Substitutions in a nanobody directed at Enterovibrio cytochrome C

Target, cytochrome C from Enterovibrio: MIKTTSFVSLSVAALLSVSAATASDFSSQVDARQSSFLSMADNLRQMKKLEDGSDSDWEQIKTLALENAKIMSELPVMFPEGSAQGSKSKDAVWSKWDKFESGLVSLGGEFDVMALAADEQNAKALKSAMKTADRSCKSCHRAFRAKW

Starting binder, a 125-residue nanobody (VHH): QVQLVESGGGLVQAGGSLRLSCAASGRISRFLIMGWFRQAPGKEREFVAAIFYSGVLTYYADSVKGRFTISRDNAKNTVYLQMNSLKPEDTAVYYCAASDKAPSTSLEYFEPDYWGQGTQVTVSS

Computed backbone of the complex, before any changes:
């Protein structure tokens, strides 16, 4: 006896596979960069709180600064061309890519400065680097983030 | 006083490899940026590579990209230059260099405050 319903089952499975593939365009890259910026901001906020702390806080400040340097180095691959859809990123990110990437690299360099300052227990250098990082964050938002 | 001491130079045939080391010591031995410059006879000293304290931010001259790798070991206050696929035009005195602060103009510019004595690298054809 021939089962005629077998072809219908295969067609439904194929359709489900296609639907699953289309749900993963750039949403994972958009989520990754948003998470990365939140982690960087949280780490910077923690470092500022610890700046007023004891000598034991210097090692934690160094750890958080090194984490942020790594986060900044990984960010450029999370901005593929065409991923502005469904995000707060302006099209200027990609039309002025060299300036945008340079800004991310420069901010990563400030976290390197913070890590060395913490290793040397140099509160003045640490505070100065934090102030420079804050200015870089504001400048980058004005240039590359959609107004809200 | 600050000392940067290079080692690992020598004579190698084209296509070969060398690894340069530079150990920092003295009053200041931890640097934000460490790197390498080189000077061939009759030419200006030129930038080769630089690496920041974290080790994740690096810069290379176009002439060495893909062939040279810079790294650092902060526990030893040492920077390394792994030089692969060496060419006769890589022949130069290689200088270790360091800075304890970011450049005033751009992070792509390495503005050294401290220099080593140099080590000769000779690549024969």
């Amino acid at each position: 006896m021939i089962k005629t319903t077998s072809f219908v089952s295969l067609s439904v499975a194929a359709l489900l596979s296609v639907s699953a593939a289309t749900a993963s365009d750039f949403s994972s890259q958009v989520d990754a960069r948003q998470s990365s910026f939140l982690s960087m901001a949280d780490n910077l906020r923690q470092m500022k709180k610890l700046e007023d702390g004891s000598d034991s806080d210097w090692e934690q400040i160094k750890t958080l600064a090194l984490e942020n340097a790594k986060i900044m180095s990984e960010l450029p691959v999370m901005f593929p061309e065409g991923s502005a859809q469904g995000s707060k990123s302006k099209d200027a990110v990609w039309s002025k890519w060299d300036k945008f990437e340079s800004g991310l690299v420069s901010l990563g360099g400030e976290f390197d400065v913070m890590a060395l300052a913490a290793d040397e227990q140099n509160a003045k250098a640490l505070k100065s680097a934090m102030k420079t990082a804050d200015r870089s964050c504001k400048s980058c938002h004005r240039a590359f983030r959609a107004k809200w | 006083q600050v000392q940067l001491v290079e080692s690992g130079g020598g004579l190698v045939q084209a296509g070969g490899s060398l690894r340069l080391s530079c150990a920092a010591s003295g009053r200041i031995s931890r640097f934000l940026i460490m790197g390498w410059f080189r000077q061939a006879p009759g030419k200006e000293r030129e930038f080769v590579a630089a690496i920041f304290y974290s080790g994740v931010l690096t810069y290379y001259a176009d002439s060495v990209k893909g062939r040279f790798t810079i790294s650092r070991d902060n526990a030893k206050n040492t920077v390394y230059l792994q030089m692969n696929s060496l060419k006769p035009e890589d022949t130069a005195v290689y200088y270790c260099a360091a800075s304890d602060k970011a450049p005033s103009t751009s992070l792509e510019y390495f503005e050294p405050d401290y220099w080593g004595q140099g080590t000769q690298v000779t690549v024969s054809s």

The site is a helical surface of the target. One stretch contributes L66, A69, K70 and S73, and another, from S102 to E120, places nonpolar V113, A115 and L116 among acidic D112, D119 and E120. The starting nanobody meets it with R30 and L32 of CDR1, with F52, Y53, S54, V56 and L57 of CDR2, and with L107 of CDR3. Numbering is sequential along each chain and follows no antibody scheme.

All structures and binding outcomes here are computed, not measured. Each step modifies the best design so far, called the template, and is compared with it.

Step 1 is Y53E, in CDR2, after which the binder is predicted to show a large loss in affinity. The tyrosine lies against target K62, L66, A115, L116 and D119, hydrogen bonds to D119 and has a backbone hydrogen bond with D112. The glutamate variant cannot be placed reliably. Losing the ring probably removes much of this packing, and a negative charge may be unwelcome near the aspartates. The template is unchanged.

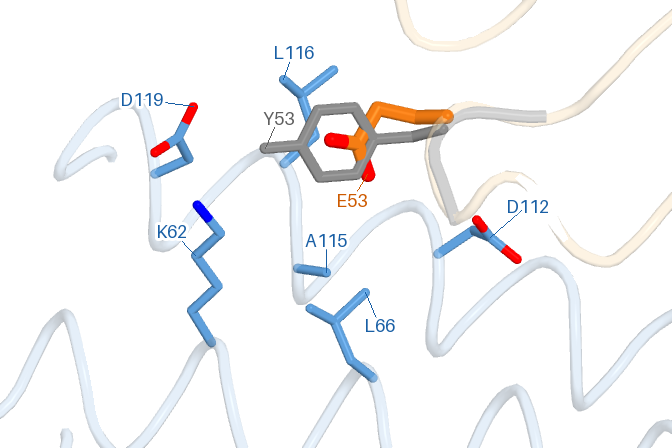
Y53E laid onto the template's pose, with the old side chain gray, the new one orange, and target K62, L66, D112, A115, L116 and D119 blue. Throughout, dashed lines are the polar contacts of just the one model drawn; the text goes by what most predictions agree on, which may be fewer bonds.

Step 2 is L32Q, in CDR1, and by the model's reckoning the variant is a much weaker binder than the template. The leucine rests on target D112 and V113, whereas glutamine yields no dependable bound arrangement. A polar amide is plausibly a poor partner for the valine's hydrocarbon surface. The binder keeps L32.

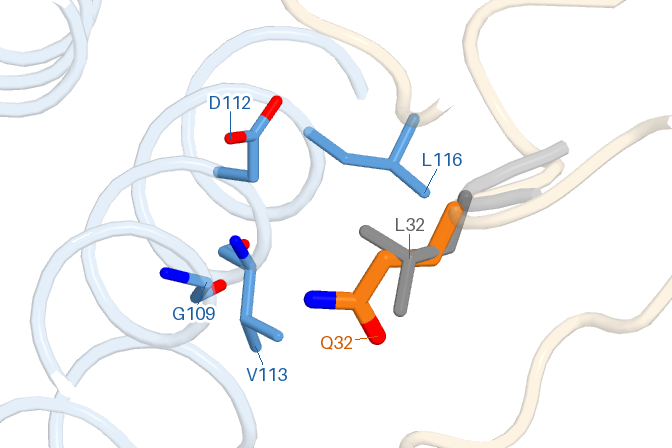
L32Q laid onto the template's pose, beside target G109, D112, V113 and L116.

Step 3 is V56S, in CDR2, with which the modelled binder holds the target more firmly. Valine contacts target A69 and S73, while serine contacts K70, and the nanobody shifts on the site. Binder R30 now reaches target L116. Binder Y53 gains packing against target D112 but gives up its backbone hydrogen bond there and its packing against K62 and D119. The smaller, polar residue may allow a better overall seating. V56S enters the template.

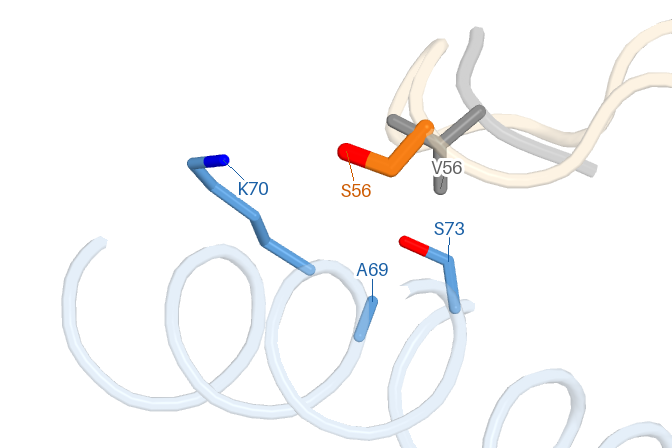
V56S with target A69, K70 and S73.

Step 4 is R30G, in CDR1, and the variant's predicted binding underperforms the template's. Arginine forms a salt bridge with target D119 and leans on L116, while glycine only grazes L116 and E120. Binder S29 gains packing and a hydrogen bond with target E120, and binder Y53 gains a hydrogen bond to target K62 while losing its packing against D112. These gains apparently fall short of replacing what is lost. The template stands.

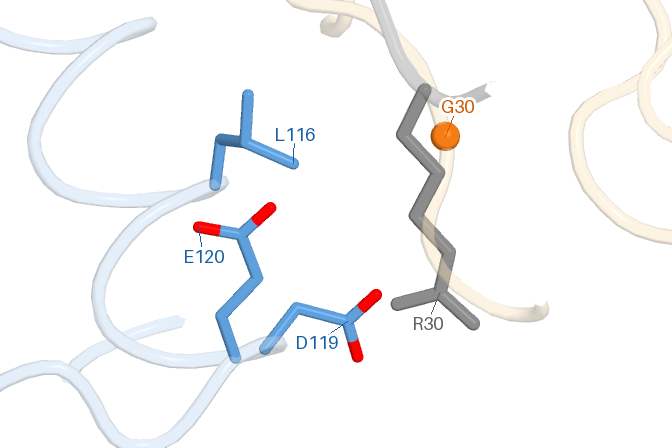
R30G with target L116, D119 and E120.

Step 5 combines Y53D with L107T in CDR3, and one would expect this variant to bind far more weakly than the template. No reliable complex emerges. In the template, binder L107 has no persistent contact, whereas Y53 lies against target D112, A115 and L116 and hydrogen bonds to D119. The resemblance to step 1 casts suspicion on the acidic replacement for tyrosine, although the substitutions are not separated. Neither is kept.

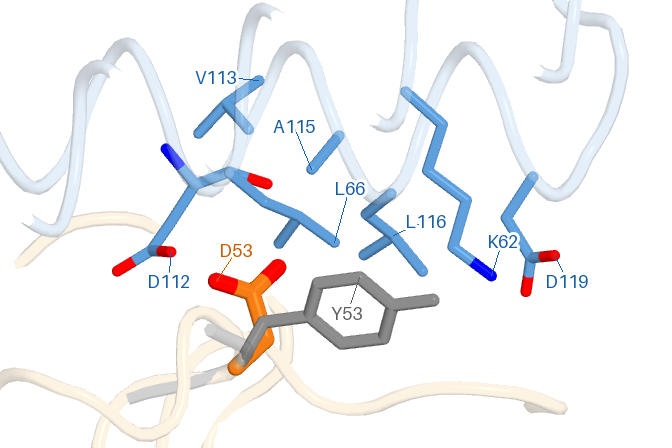
Y53D laid onto the template's pose, among target residues including D112, A115, L116 and D119.

Step 6 is T105G, in CDR3, and this form is computed to perform far worse against the target. Threonine only brushes target S102 and S106, and glycine makes no lasting contact. The nanobody also shifts, losing the packing of its R30 against target L116 and of its Y53 against target D112. The local contacts do not explain so large a loss, though in this template a more flexible loop may disturb the binder's seating. The substitution is not adopted.

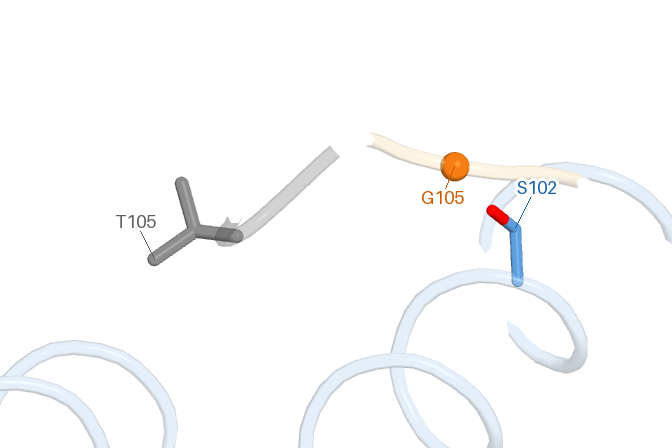
T105G near target S102, with the previous binder laid onto the new pose.

Step 7 pairs R30G with F52N in CDR2, after which the binder is predicted to gain affinity over the template. Phenylalanine rests against target G109 and D112, whereas asparagine both contacts D112 and hydrogen bonds to it. The salt bridge to target D119 disappears, binder S29 gains packing and a hydrogen bond with target E120, and binder L32 reaches target L116. Binder L57 loses contact with target G108. Since R30G alone is unfavorable on the same template, F52N appears responsible for the gain in this pairing, plausibly by offering the aspartate a hydrogen bond donor. Both substitutions enter the template.

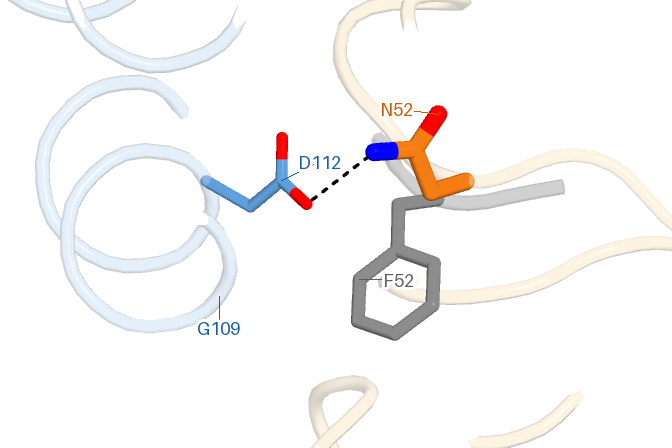
F52N with target G109 and D112.

Step 8 combines S54T and S56G, both in CDR2, and the model rates the variant a much weaker binder. Threonine keeps the serine's hydrogen bonding to target D112, including the backbone bond, and adds packing against L66, A69 and D112. At binder position 56, faint contact with target A69, K70 and S73 gives way to a backbone hydrogen bond with S73. These contacts look favorable and do not account for the loss, which cannot be assigned to either substitution from this step. The template is unchanged.

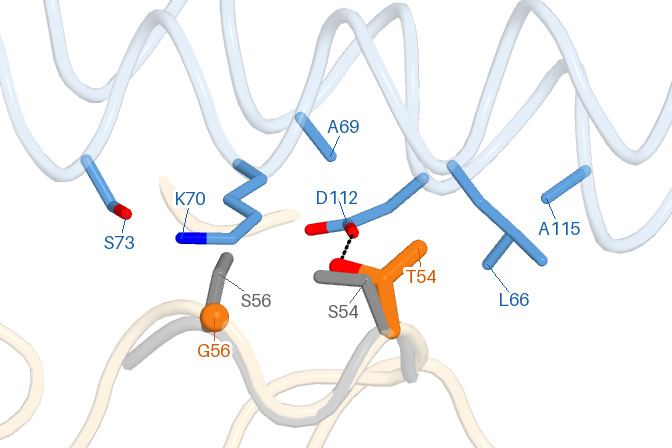
S54T and S56G with target L66, A69, K70, S73, D112 and A115.

Step 9 introduces L32F and N52T, with which the binder is predicted to hold the target far less firmly. The template's leucine fits against target D112, V113 and L116, and its asparagine hydrogen bonds to D112. The variant has no well-defined placement. Phenylalanine may be too bulky, or threonine too short to preserve the hydrogen bond, but the effects cannot be separated. Both substitutions are dropped.

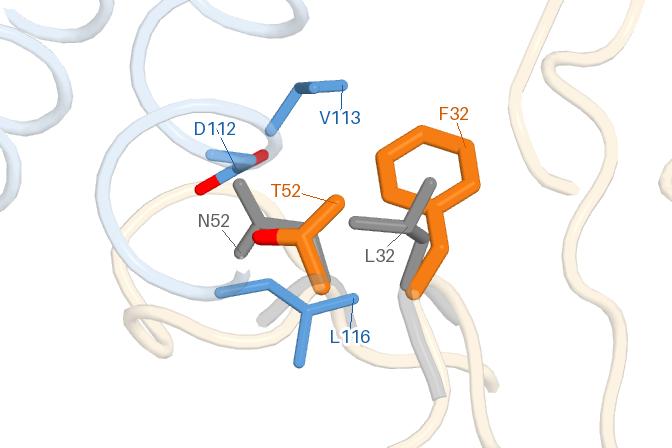
L32F and N52T laid onto the template's pose, beside target D112, V113 and L116.

Step 10 is L32I, and the variant's computed binding falls below the template's. Isoleucine contacts target D112, V113 and L116 just as leucine does, while binder Y53 gains contact with target L66 and binder P103 with target V105. The contacts offer no clear cause. Together with the glutamine and phenylalanine variants, the result suggests that leucine's shape matters as well as its nonpolar character. The binder keeps L32.

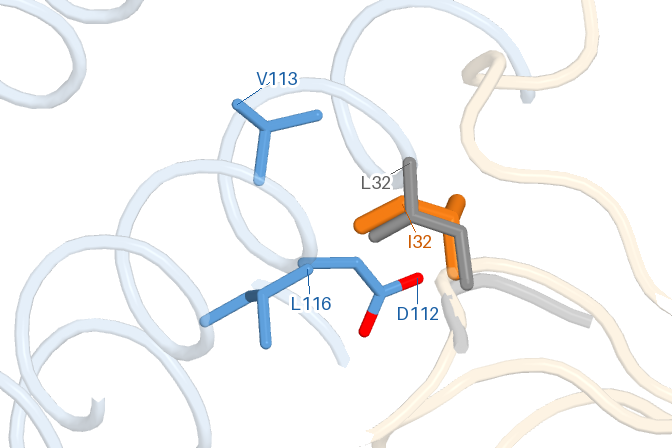
L32I with target D112, V113 and L116.

Step 11 is S54N, and the variant is expected to bind much more weakly than the template. Asparagine still hydrogen bonds to target D112, but the backbone bond is gone, and neighboring binder N52 loses both its hydrogen bond and its packing with that aspartate. Binder Y53 exchanges contact with target A115 for L66. The longer side chain seems to upset the arrangement of CDR2 around target D112. It is not retained.

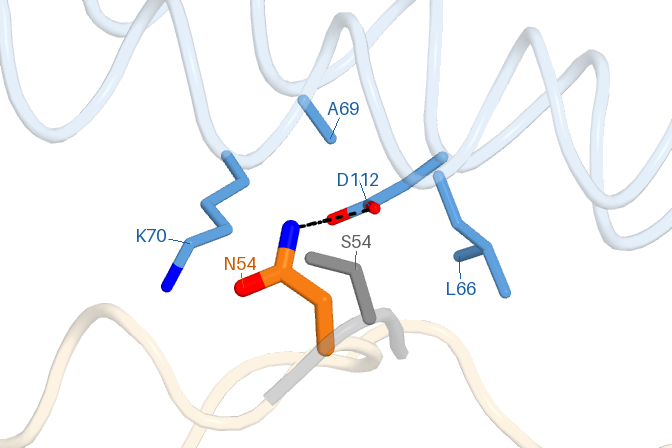
S54N with target L66, A69, K70 and D112.

Step 12 combines S104G and T105N in CDR3, and in the model this form performs worse than the template. Binder S104 lightly touches target S102, V105 and S106, and glycine keeps only the touch on S106. Asparagine, like the threonine it replaces, skims target S102 and V105, and binder Y53 gains contact with target L66. These small differences leave the loss largely unexplained. The template stands.

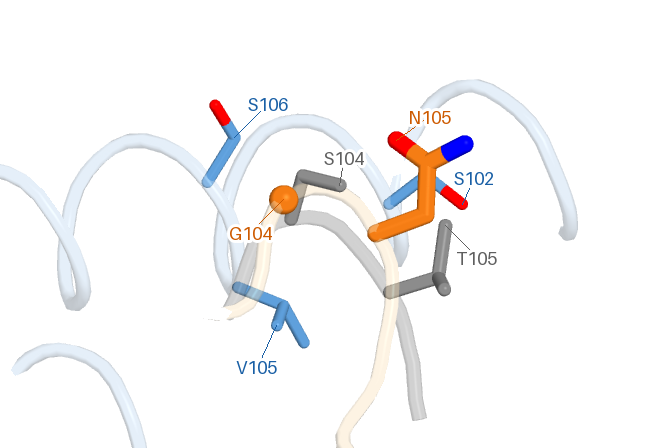
S104G and T105N with target S102, V105 and S106.

Step 13 pairs Y53N with S104G, after which the binder shows a large predicted loss in affinity. The variant cannot be positioned with confidence. Binder S104 makes only glancing contacts, so the likelier cause is removal of the tyrosine from target D112, A115, L116 and D119. If so, the neutral asparagine suggests that the missing ring matters, beyond any charge repulsion in steps 1 and 5. Neither substitution is kept.

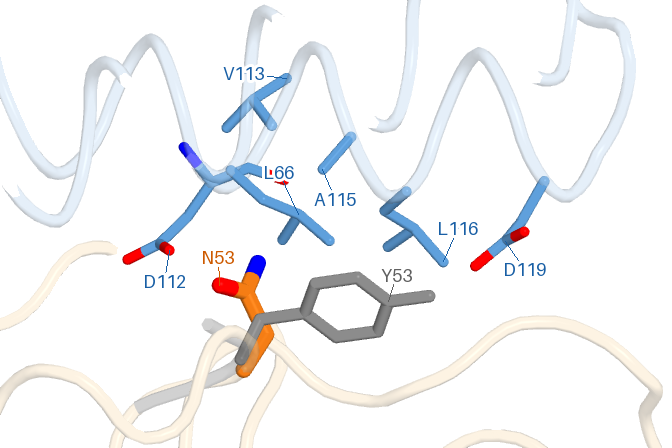
Y53N laid onto the template's pose, among target L66, D112, V113, A115, L116 and D119.

Step 14 combines S54T and T105G, and by the model's reckoning the variant is a stronger binder than the template. The new threonine preserves the hydrogen bonding to target D112 and adds packing against L66, A69 and D112, as suits a serine enlarged by a methyl group. Binder G105 only brushes target V105. Binder S56 gains packing against target A69 and a backbone hydrogen bond with S73, while binder S29 loses its hold on target E120. The added packing is a plausible source of the gain, but neither substitution is isolated on this template. The result points to S56G as the likelier liability in step 8 and suggests that the cost of T105G in step 6 depends on its surroundings. Both substitutions enter the template.

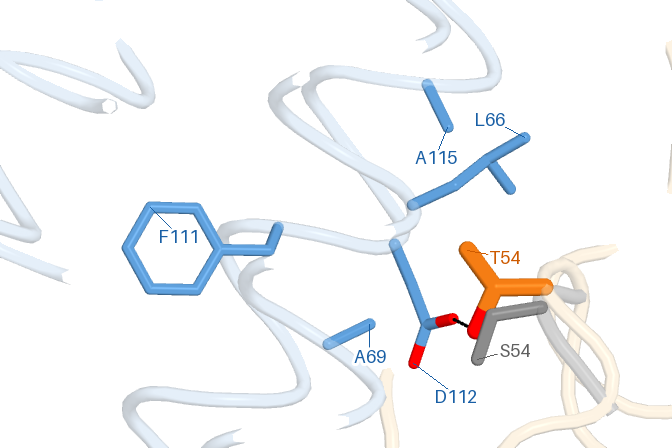
S54T with target L66, A69, F111, D112 and A115.

Step 15 introduces G30A and S56A, with which the modelled binder holds the target much less firmly. Binder G30 has a backbone hydrogen bond with target E120, whereas A30 has no stable contact. Binder A56 still rests on target A69 but lacks the backbone bond to S73, and binder L32 loses contact with target D112. Either alanine may alter the local backbone geometry, and their contributions are unresolved. Neither is adopted.

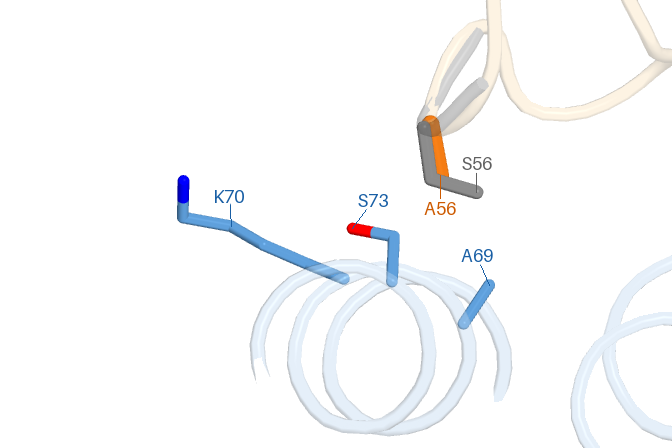
S56A with target A69, K70 and S73.

The best design overall is that of step 14, carrying R30G, F52N, S54T, V56S and T105G. It is predicted to bind far better than the starting nanobody, and its interface is modelled with confidence.

Final binder: QVQLVESGGGLVQAGGSLRLSCAASGRISGFLIMGWFRQAPGKEREFVAAINYTGSLTYYADSVKGRFTISRDNAKNTVYLQMNSLKPEDTAVYYCAASDKAPSGSLEYFEPDYWGQGTQVTVSS

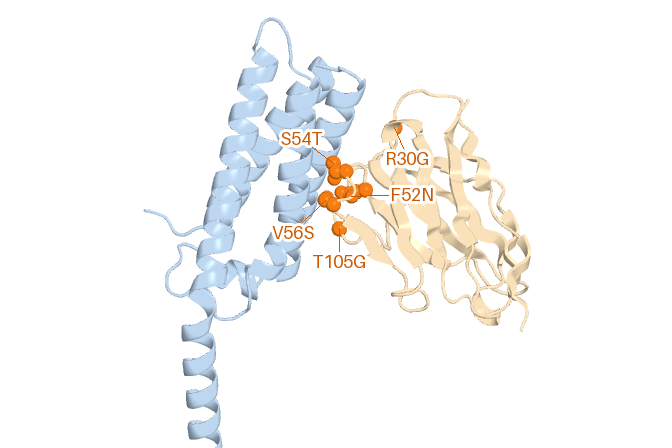
The whole final complex, with the target pale blue, the binder pale orange and the side chains that differ from the start shown as orange spheres.

The predictions favor a binder that surrounds target D112 with compact hydrogen bond donors and covers the nonpolar surface beside it. Binder N52 and T54 supply the donors, with the threonine also reaching target L66 and A69. Tyrosine at binder position 53 covers target A115 and L116 and hydrogen bonds to D119, while leucine at binder position 32 fits against target V113 and L116. At the margins, small binder residues S56 and G30 make backbone hydrogen bonds with target S73 and E120, respectively, although glycine is favored over arginine only in company with N52. Binder L57, A102 and S104 add contacts with target S73, G109 and S102, in that order.

The predictions disfavor acidic or small polar replacements for binder Y53, a polar or differently shaped residue in place of L32, and asparagine at position 54. Glycine and alanine at binder position 56 also fare poorly, though each appears only alongside another substitution. Glycine in CDR3 calls for caution, since its predicted effect can be large and varies with the rest of the binder even where direct contact is slight.